# Designing a minibinder against an Asn/Gln amidotransferase domain-containing protein

The target is an Asn/Gln amidotransferase domain-containing protein from a marine sediment metagenome.

Target sequence, possibly one domain of the protein: MWSILGVPAKRIAELSKMVVAGDVSATAATTITSMMVSALDKTPQQIAEEHNLIQKSDVGELEAIVEQVLAENPKAVEDVTSGGKKSKKARGFLLGQVMQKTKGQANPKVVSEILDKKLG

Starting binder: GSSAKRRALKILVELIIAYIVSADNEDAIDDAEDAVREILAEVDDEDIRELLEEVIEKAKRKREEFKKLKA

Predicted structure:
Amino acid sequence: MWSILGVPAKRIAELSKMVVAGDVSATAATTITSMMVSALDKTPQQIAEEHNLIQKSDVGELEAIVEQVLAENPKAVEDVTSGGKKSKKARGFLLGQVMQKTKGQANPKVVSEILDKKLG
Amino acid sequence: GSSAKRRALKILVELIIAYIVSADNEDAIDDAEDAVREILAEVDDEDIRELLEEVIEKAKRKREEFKKLKA
Repeated sequence: MWSILGVPAKRIAELSKMVVAGDVSATAATTITSMMVSALDKTPQQIAEEHNLIQKSDVGELEAIVEQVLAENPKAVEDVTSGGKKSKKARGFLLGQVMQKTKGQANPKVVSEILDKKLG
Repeated sequence: GSSAKRRALKILVELIIAYIVSADNEDAIDDAEDAVREILAEVDDEDIRELLEEVIEKAKRKREEFKKLKA
């Protein structure tokens, strides 16, 4: 009874677009897919919200985390801003530190944009 | 990151393929094709785009089968 055919194709499209946009993680998308089969009256957005599966993209909160990482790593900041041989590696290190502090939940593209804005 | 995202998208595309294969009317095929085109509008990954184009062709072939049955 609970076959994939019970899920409207439009809802599969909605979930796919949420994955593309980074609104949900790949793991969350798998969870939402399973829930859609059993909750045919709910959209992927509703399921994601009800189960706290929306990735946090609050720029202000993320900017605060980036600021903390920069303050904790002054040598890496100096390496990036000097533009020397270590600049690329130091930038990658700072990105990694931010991703670690967000427990992998932040969008790496947004983090990179914030880093570029603050260091460039 | 991008590897996991690609895997998730491939799984979702496989669900639409199953929808098309199991469809029993043209409206269901139209719904499936519309869904694929909505995803295509958002996807930049060339491998995923190629897969989505193949699914559209599958939908077109399935629709032609229904048209032959009506003739």

All structures and binding effects described here are computed predictions, not measurements.

Mutant 1. A8V with L9F ranks lower than the parent (the best design so far, here the starting binder). In the binder's first helix, Ala8 touches target Ala26, and Leu9 lies against target Ser16, Val19 and Val20. Both replacements are bulkier and may crowd this surface, but the model cannot place the mutant reliably.

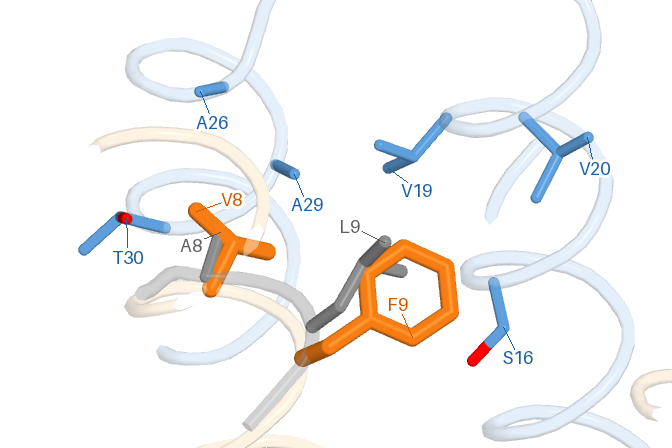
A8V and L9F near target Ser16, Val19, Val20 and Ala26, with old side chains gray, new ones orange and target residues blue. The close-ups each come from a single predicted structure, whose polar contacts are dashed; the discussion ignores those that don't recur across predictions.

Mutant 2. A35F is far less likely to bind, by the model, and yields no dependable complex. Ala35, in the binder's second helix, rests on target Ala9. Two alanines can approach very closely, so there is probably no room for a phenyl ring.

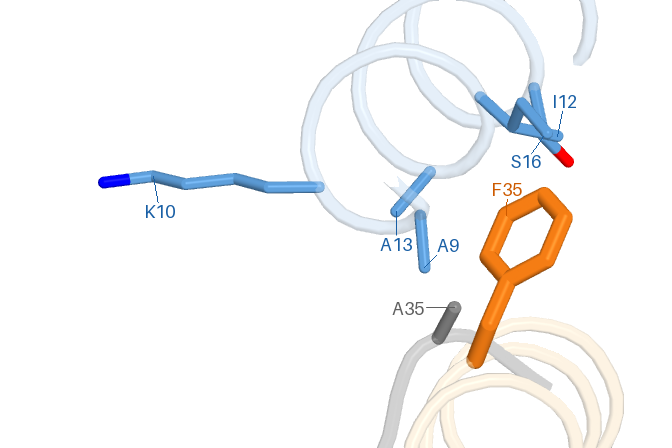
A35F with target Ala9, Lys10, Ile12 and Ala13.

Mutant 3. L15I with S22H ranks higher and becomes the parent. Both lie in the first helix. Binder Leu15 touches target Ile4, whereas isoleucine, branching nearer the backbone, also reaches target Ile12. His22 rests on target Leu5, as serine does. Between them, binder Tyr19 gains packing on target Ile12 and hydrogen bonds to the backbone of target Ile4 and Val7. A snugger fit may explain the gain, though neither change can be credited separately.

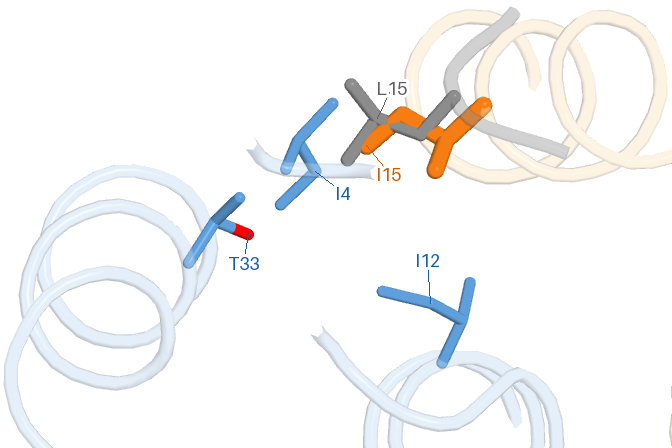
L15I with target Ile4, Ile12 and Thr33.

Mutant 4. With I15V and A32L, the ranking falls sharply and the binder's placement becomes uncertain. Valine shortens the side chain that meets target Ile4 and Ile12, while leucine enlarges a second-helix residue that only grazes target Ala9. Either a gap or crowding could be responsible.

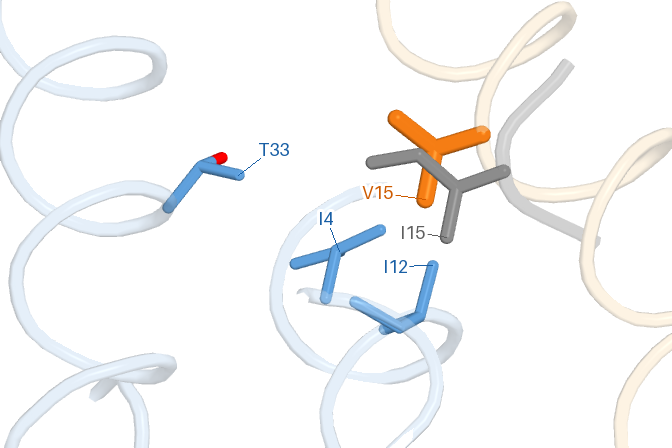
I15V with target Ile4, Ile12 and Thr33.

Mutant 5. L12I with E38Q ranks far lower, with no reliable arrangement on the target. Binder Leu12, in the first helix, nestles against target Ile12, Leu15 and Ser16, and isoleucine has a different shape. Glu38, in the second helix, forms salt bridges with target Lys10 and Lys17, which neutral glutamine cannot do. Both changes are conservative, yet either might matter.

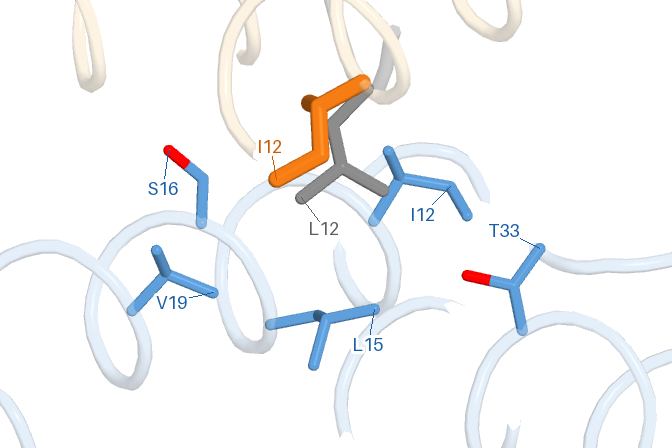
L12I with target Ile12, Leu15 and Ser16.

Mutant 6. The model finds L9M with D31Y much less likely to bind and cannot position it with confidence. Methionine puts a longer, more flexible chain where Leu9 meets target Ser16, Val19 and Val20. Tyrosine adds a large ring where second-helix Asp31 just brushes target Ala9. Their effects cannot be separated.

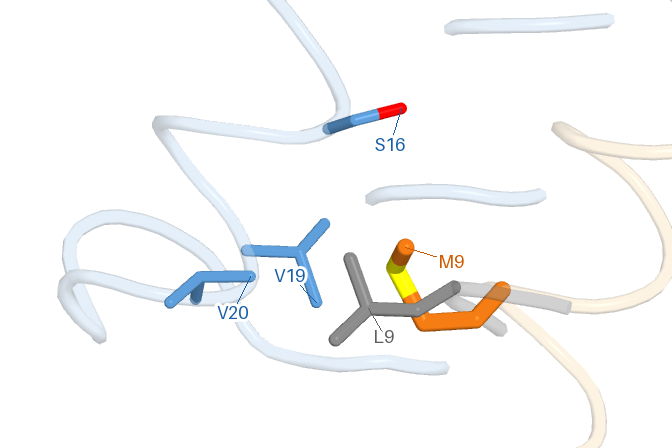
L9M with target Ser16, Val19 and Val20.

Mutant 7. L12I with H22E ranks far below the parent. Binder Ile12 keeps target Leu15 and Ser16 but loses target Ile12. Glu22 trades histidine's packing on target Leu5 for hydrogen bonds to target Ser3 and the backbone of target Ile4 and Leu5. Other contacts shift too: binder Ile15 gains target Thr33, for example, while binder Lys5 loses target Val19 and Leu9 loses target Ser16. The new hydrogen bonds apparently do not make up for the disturbed packing.

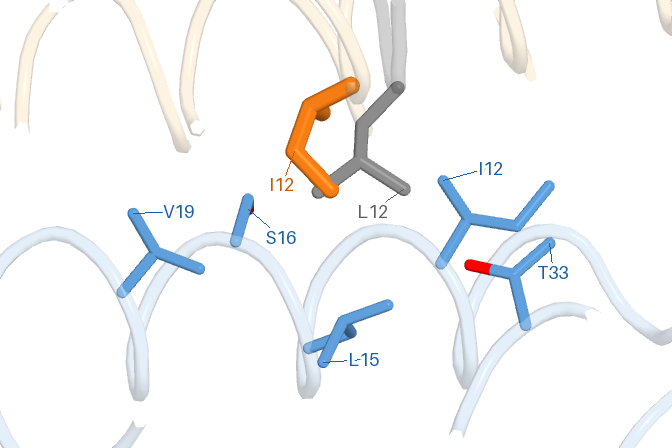
L12I with target Ile12, Leu15, Ser16, Val19 and Thr33.

Mutant 8. Combining L9S and L12N makes binding far less likely, by the model, and leaves no trustworthy complex. The parent's two leucines cover a largely nonpolar stretch from target Ile12 to Val20. Smaller, polar replacements probably cover it poorly and are costly to remove from water.

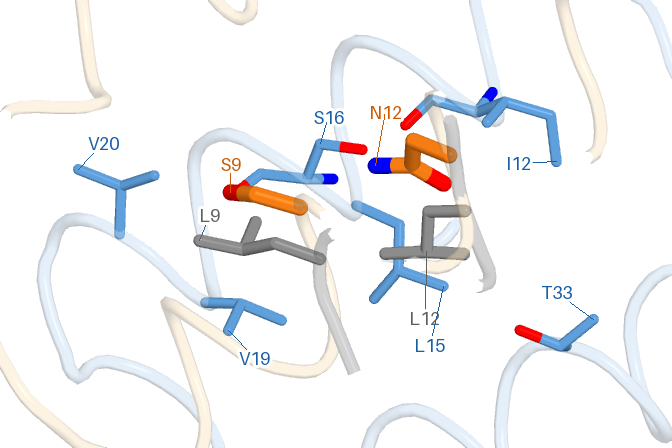
L9S and L12N, laid onto the parent's pose, with target Ile12, Leu15, Ser16, Val19 and Val20.

Mutant 9. V43K ranks much lower, and its position on the target is unresolved. Val43 sits in a binder loop and makes only glancing contact with target Val20, so lost contacts hardly explain the drop. A long, charged side chain may disturb the binder's own packing.

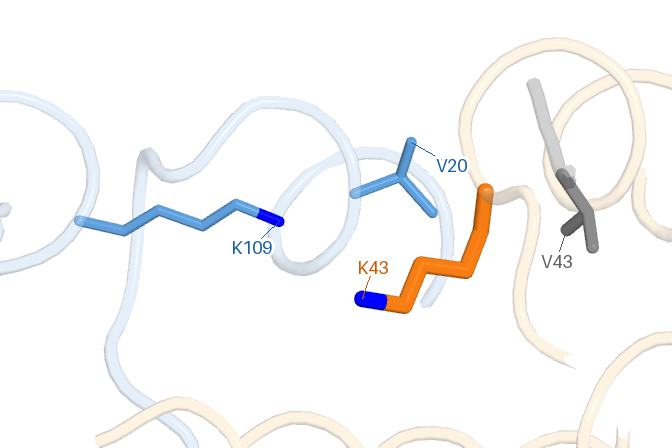
V43K with target Val20 and Lys109.

Mutant 10. A steep fall in rank follows A8P with A32Y, again without a credible complex. Proline, replacing the alanine against target Ala26, lacks the backbone NH that a helix uses for hydrogen bonding. Tyrosine, like leucine in mutant 4, adds bulk near target Ala9. Either could be disruptive.

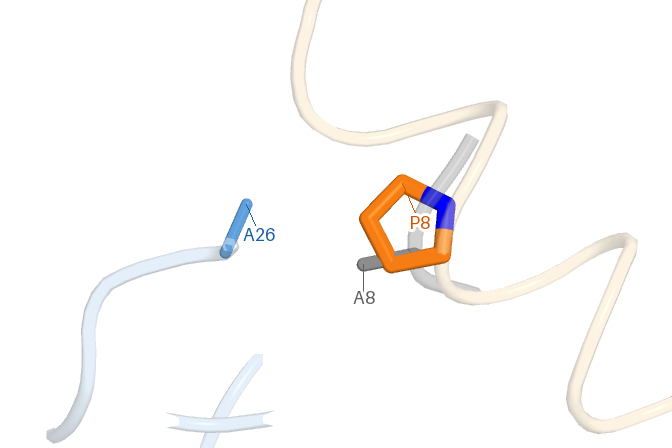
A8P, laid onto the parent's pose, with target Ala26.

Mutant 11. L9F alone is much less likely to bind, by the model, which finds no convincing placement. This isolates a change from mutant 1, though in a newer parent. The surface formed by target Ser16, Val19 and Val20 seems to suit leucine's branched shape better than a broad, rigid ring.

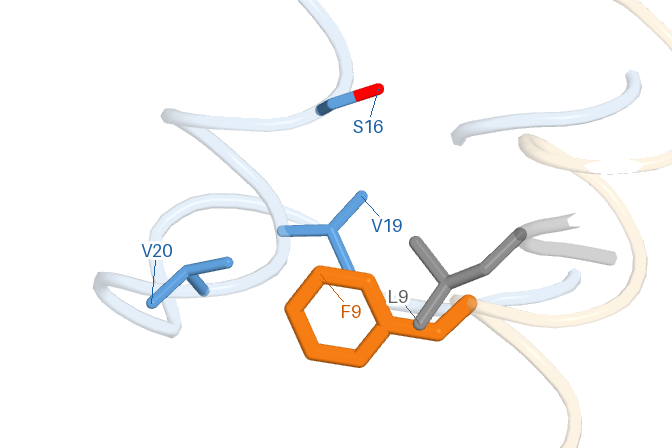
L9F with target Ser16, Val19 and Val20.

Mutant 12. A8L ranks far lower. Leucine keeps alanine's contact with target Ala26 and adds target Val19 and Ala29, but farther along the helix, binder Tyr19 loses its packing on target Ile12. The extra bulk may nudge the helix out of place. Gaining contacts locally does not guarantee a better design.

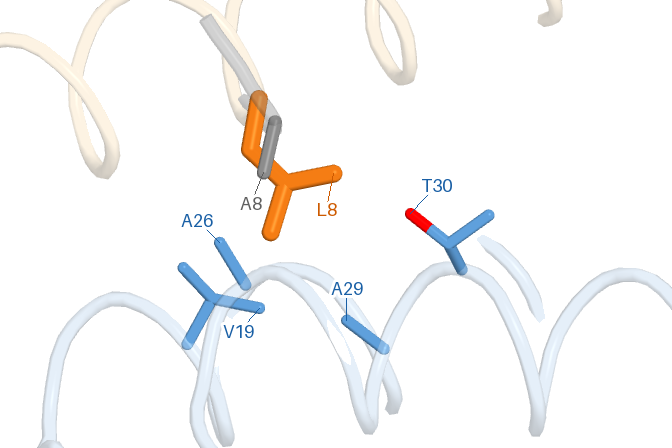
A8L with target Val19, Ala26, Ala29 and Thr30.

Mutant 13. A18F ranks higher and is carried forward. Ala18, in the first helix, scarcely reaches target Leu5, whereas phenylalanine lies against both target Ile4 and Leu5. As the only change, it earns the credit, probably because its ring covers nonpolar surface that alanine leaves exposed.

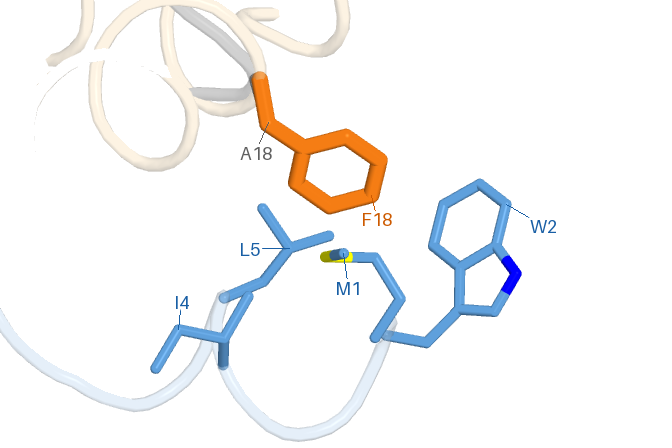
A18F with target Met1, Trp2, Ile4 and Leu5.

Mutant 14. The pair I15Y and E38V lands far below the parent and cannot be placed reliably. Tyrosine may be too large for binder Ile15's spot against target Ile4 and Ile12. Valine cannot form Glu38's salt bridges with target Lys10 and Lys17. Both mutants lacking this charge fare badly, but each carries another change.

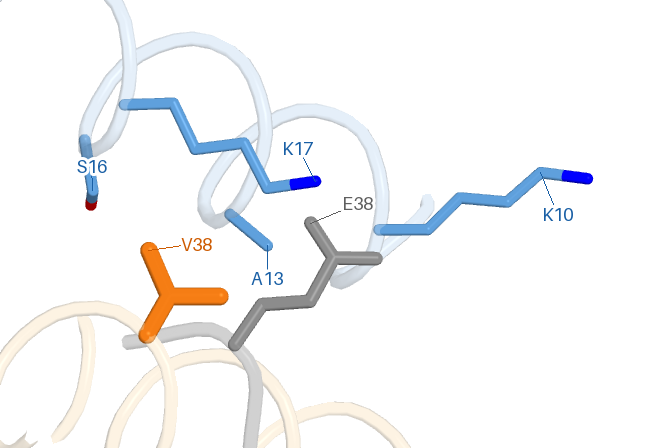
E38V with target Lys10, Ala13, Ser16 and Lys17.

Mutant 15. I11D with E42V is more likely to bind, by the model, and takes over as parent. First-helix position 11 has no consistent target contact before or after. In the second helix, Glu42 packs against target Lys17 without a salt bridge; valine keeps that contact and adds target Val20. This nonpolar packing is a plausible reason for the gain, though Asp11 could contribute indirectly.

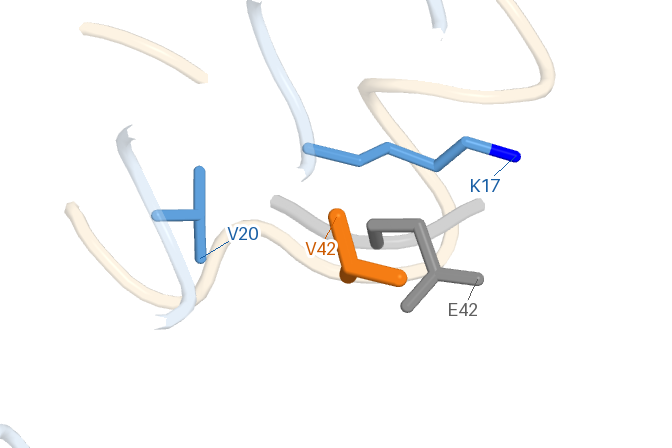
E42V with target Lys17 and Val20.

Mutant 16. Y19M ranks about level with the parent, which stays. Methionine keeps binder Tyr19's packing on target Leu5 and Ala9, but loses that on target Ile4 and Ile12, along with the hydrogen bonds to the backbone of target Ile4 and Val7. Those extra contacts therefore look dispensable in this parent.

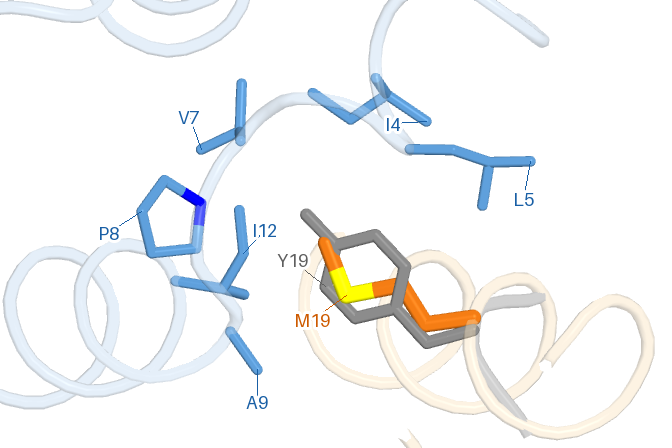
Y19M with target Ile4, Leu5, Val7, Ala9 and Ile12.

Mutant 17. Y19M with I39V leaves the ranking essentially unchanged and is not kept. Methionine behaves as before. In the second helix, Val39 touches target Ala13 and Ser16 just as isoleucine does, suggesting that the extra carbon adds little here.

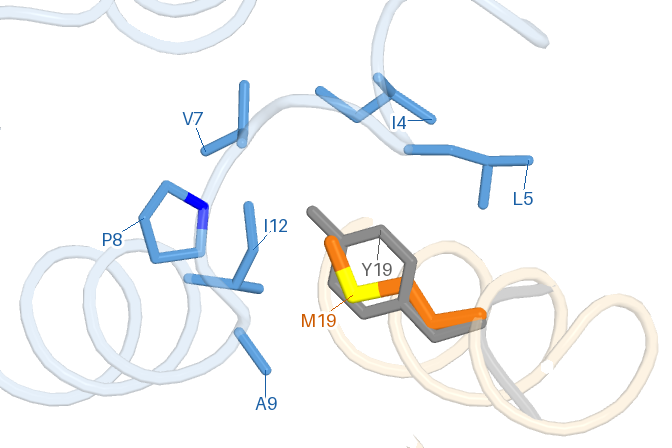
Y19M with target Ile4, Leu5, Val7, Ala9 and Ile12.

Mutant 18. E50R is about as likely to bind as the parent, by the model, so the parent remains. This third-helix position has no lasting target contact with either side chain, which probably explains why reversing its charge matters so little.

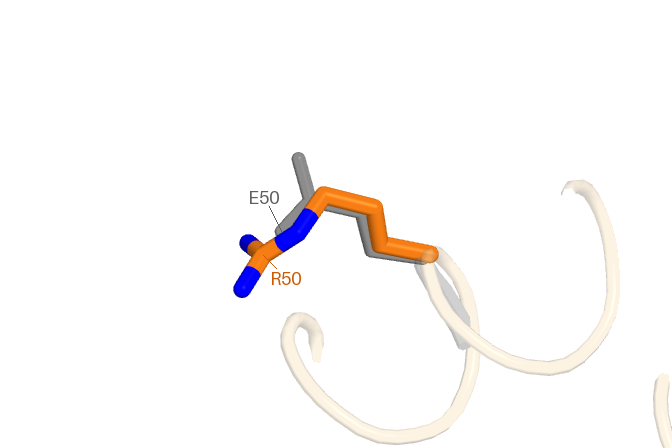
E50R, with no target residue close enough to be drawn.

The best design is mutant 15, carrying I11D, L15I, A18F, S22H and E42V. It ranks far higher than the starting binder, and its interface is predicted with confidence.

Final binder: GSSAKRRALKDLVEIIIFYIVHADNEDAIDDAEDAVREILAVVDDEDIRELLEEVIEKAKRKREEFKKLKA

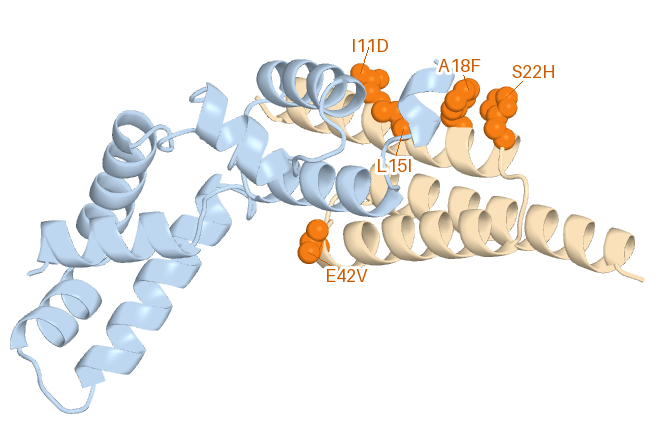
The final complex, with the target pale blue, the binder pale orange and side chains that differ from the start as orange spheres.

For this target, the predictions favor a binder whose first helix lays closely fitted nonpolar side chains along the target's N-terminal region. They favor keeping binder Leu9 against target Ser16, Val19 and Val20, Leu12 against target Ile12, Leu15 and Ser16, and Ile15 against target Ile4 and Ile12, although positions 12 and 15 are only tested in pairs. Binder Phe18 is the clearest place where bulk helps, covering target Met1, Ile4 and Leu5 in the final complex. Position 19 accepts tyrosine or methionine against target Leu5 and Ala9, and His22 also covers target Leu5. Binder Lys5 and Ile16, both untested, meet target Val19 and Val20, and target Ile12, respectively.

On the second helix, the predictions favor a small residue at 35 opposite target Ala9, and isoleucine or valine at 39 against target Ala13 and Ser16. With less certainty, they favor Glu38 for its salt bridge to target Lys17, and Val42 for packing on target Lys17 and Val20.

The clearest things to avoid are bulk at binder positions 8 and 35, phenylalanine at 9 and lysine at 43. Paired changes also caution against proline at 8, polar residues at 9 and 12, isoleucine at 12, valine or tyrosine at 15, glutamate at 22 and large residues at 31 and 32.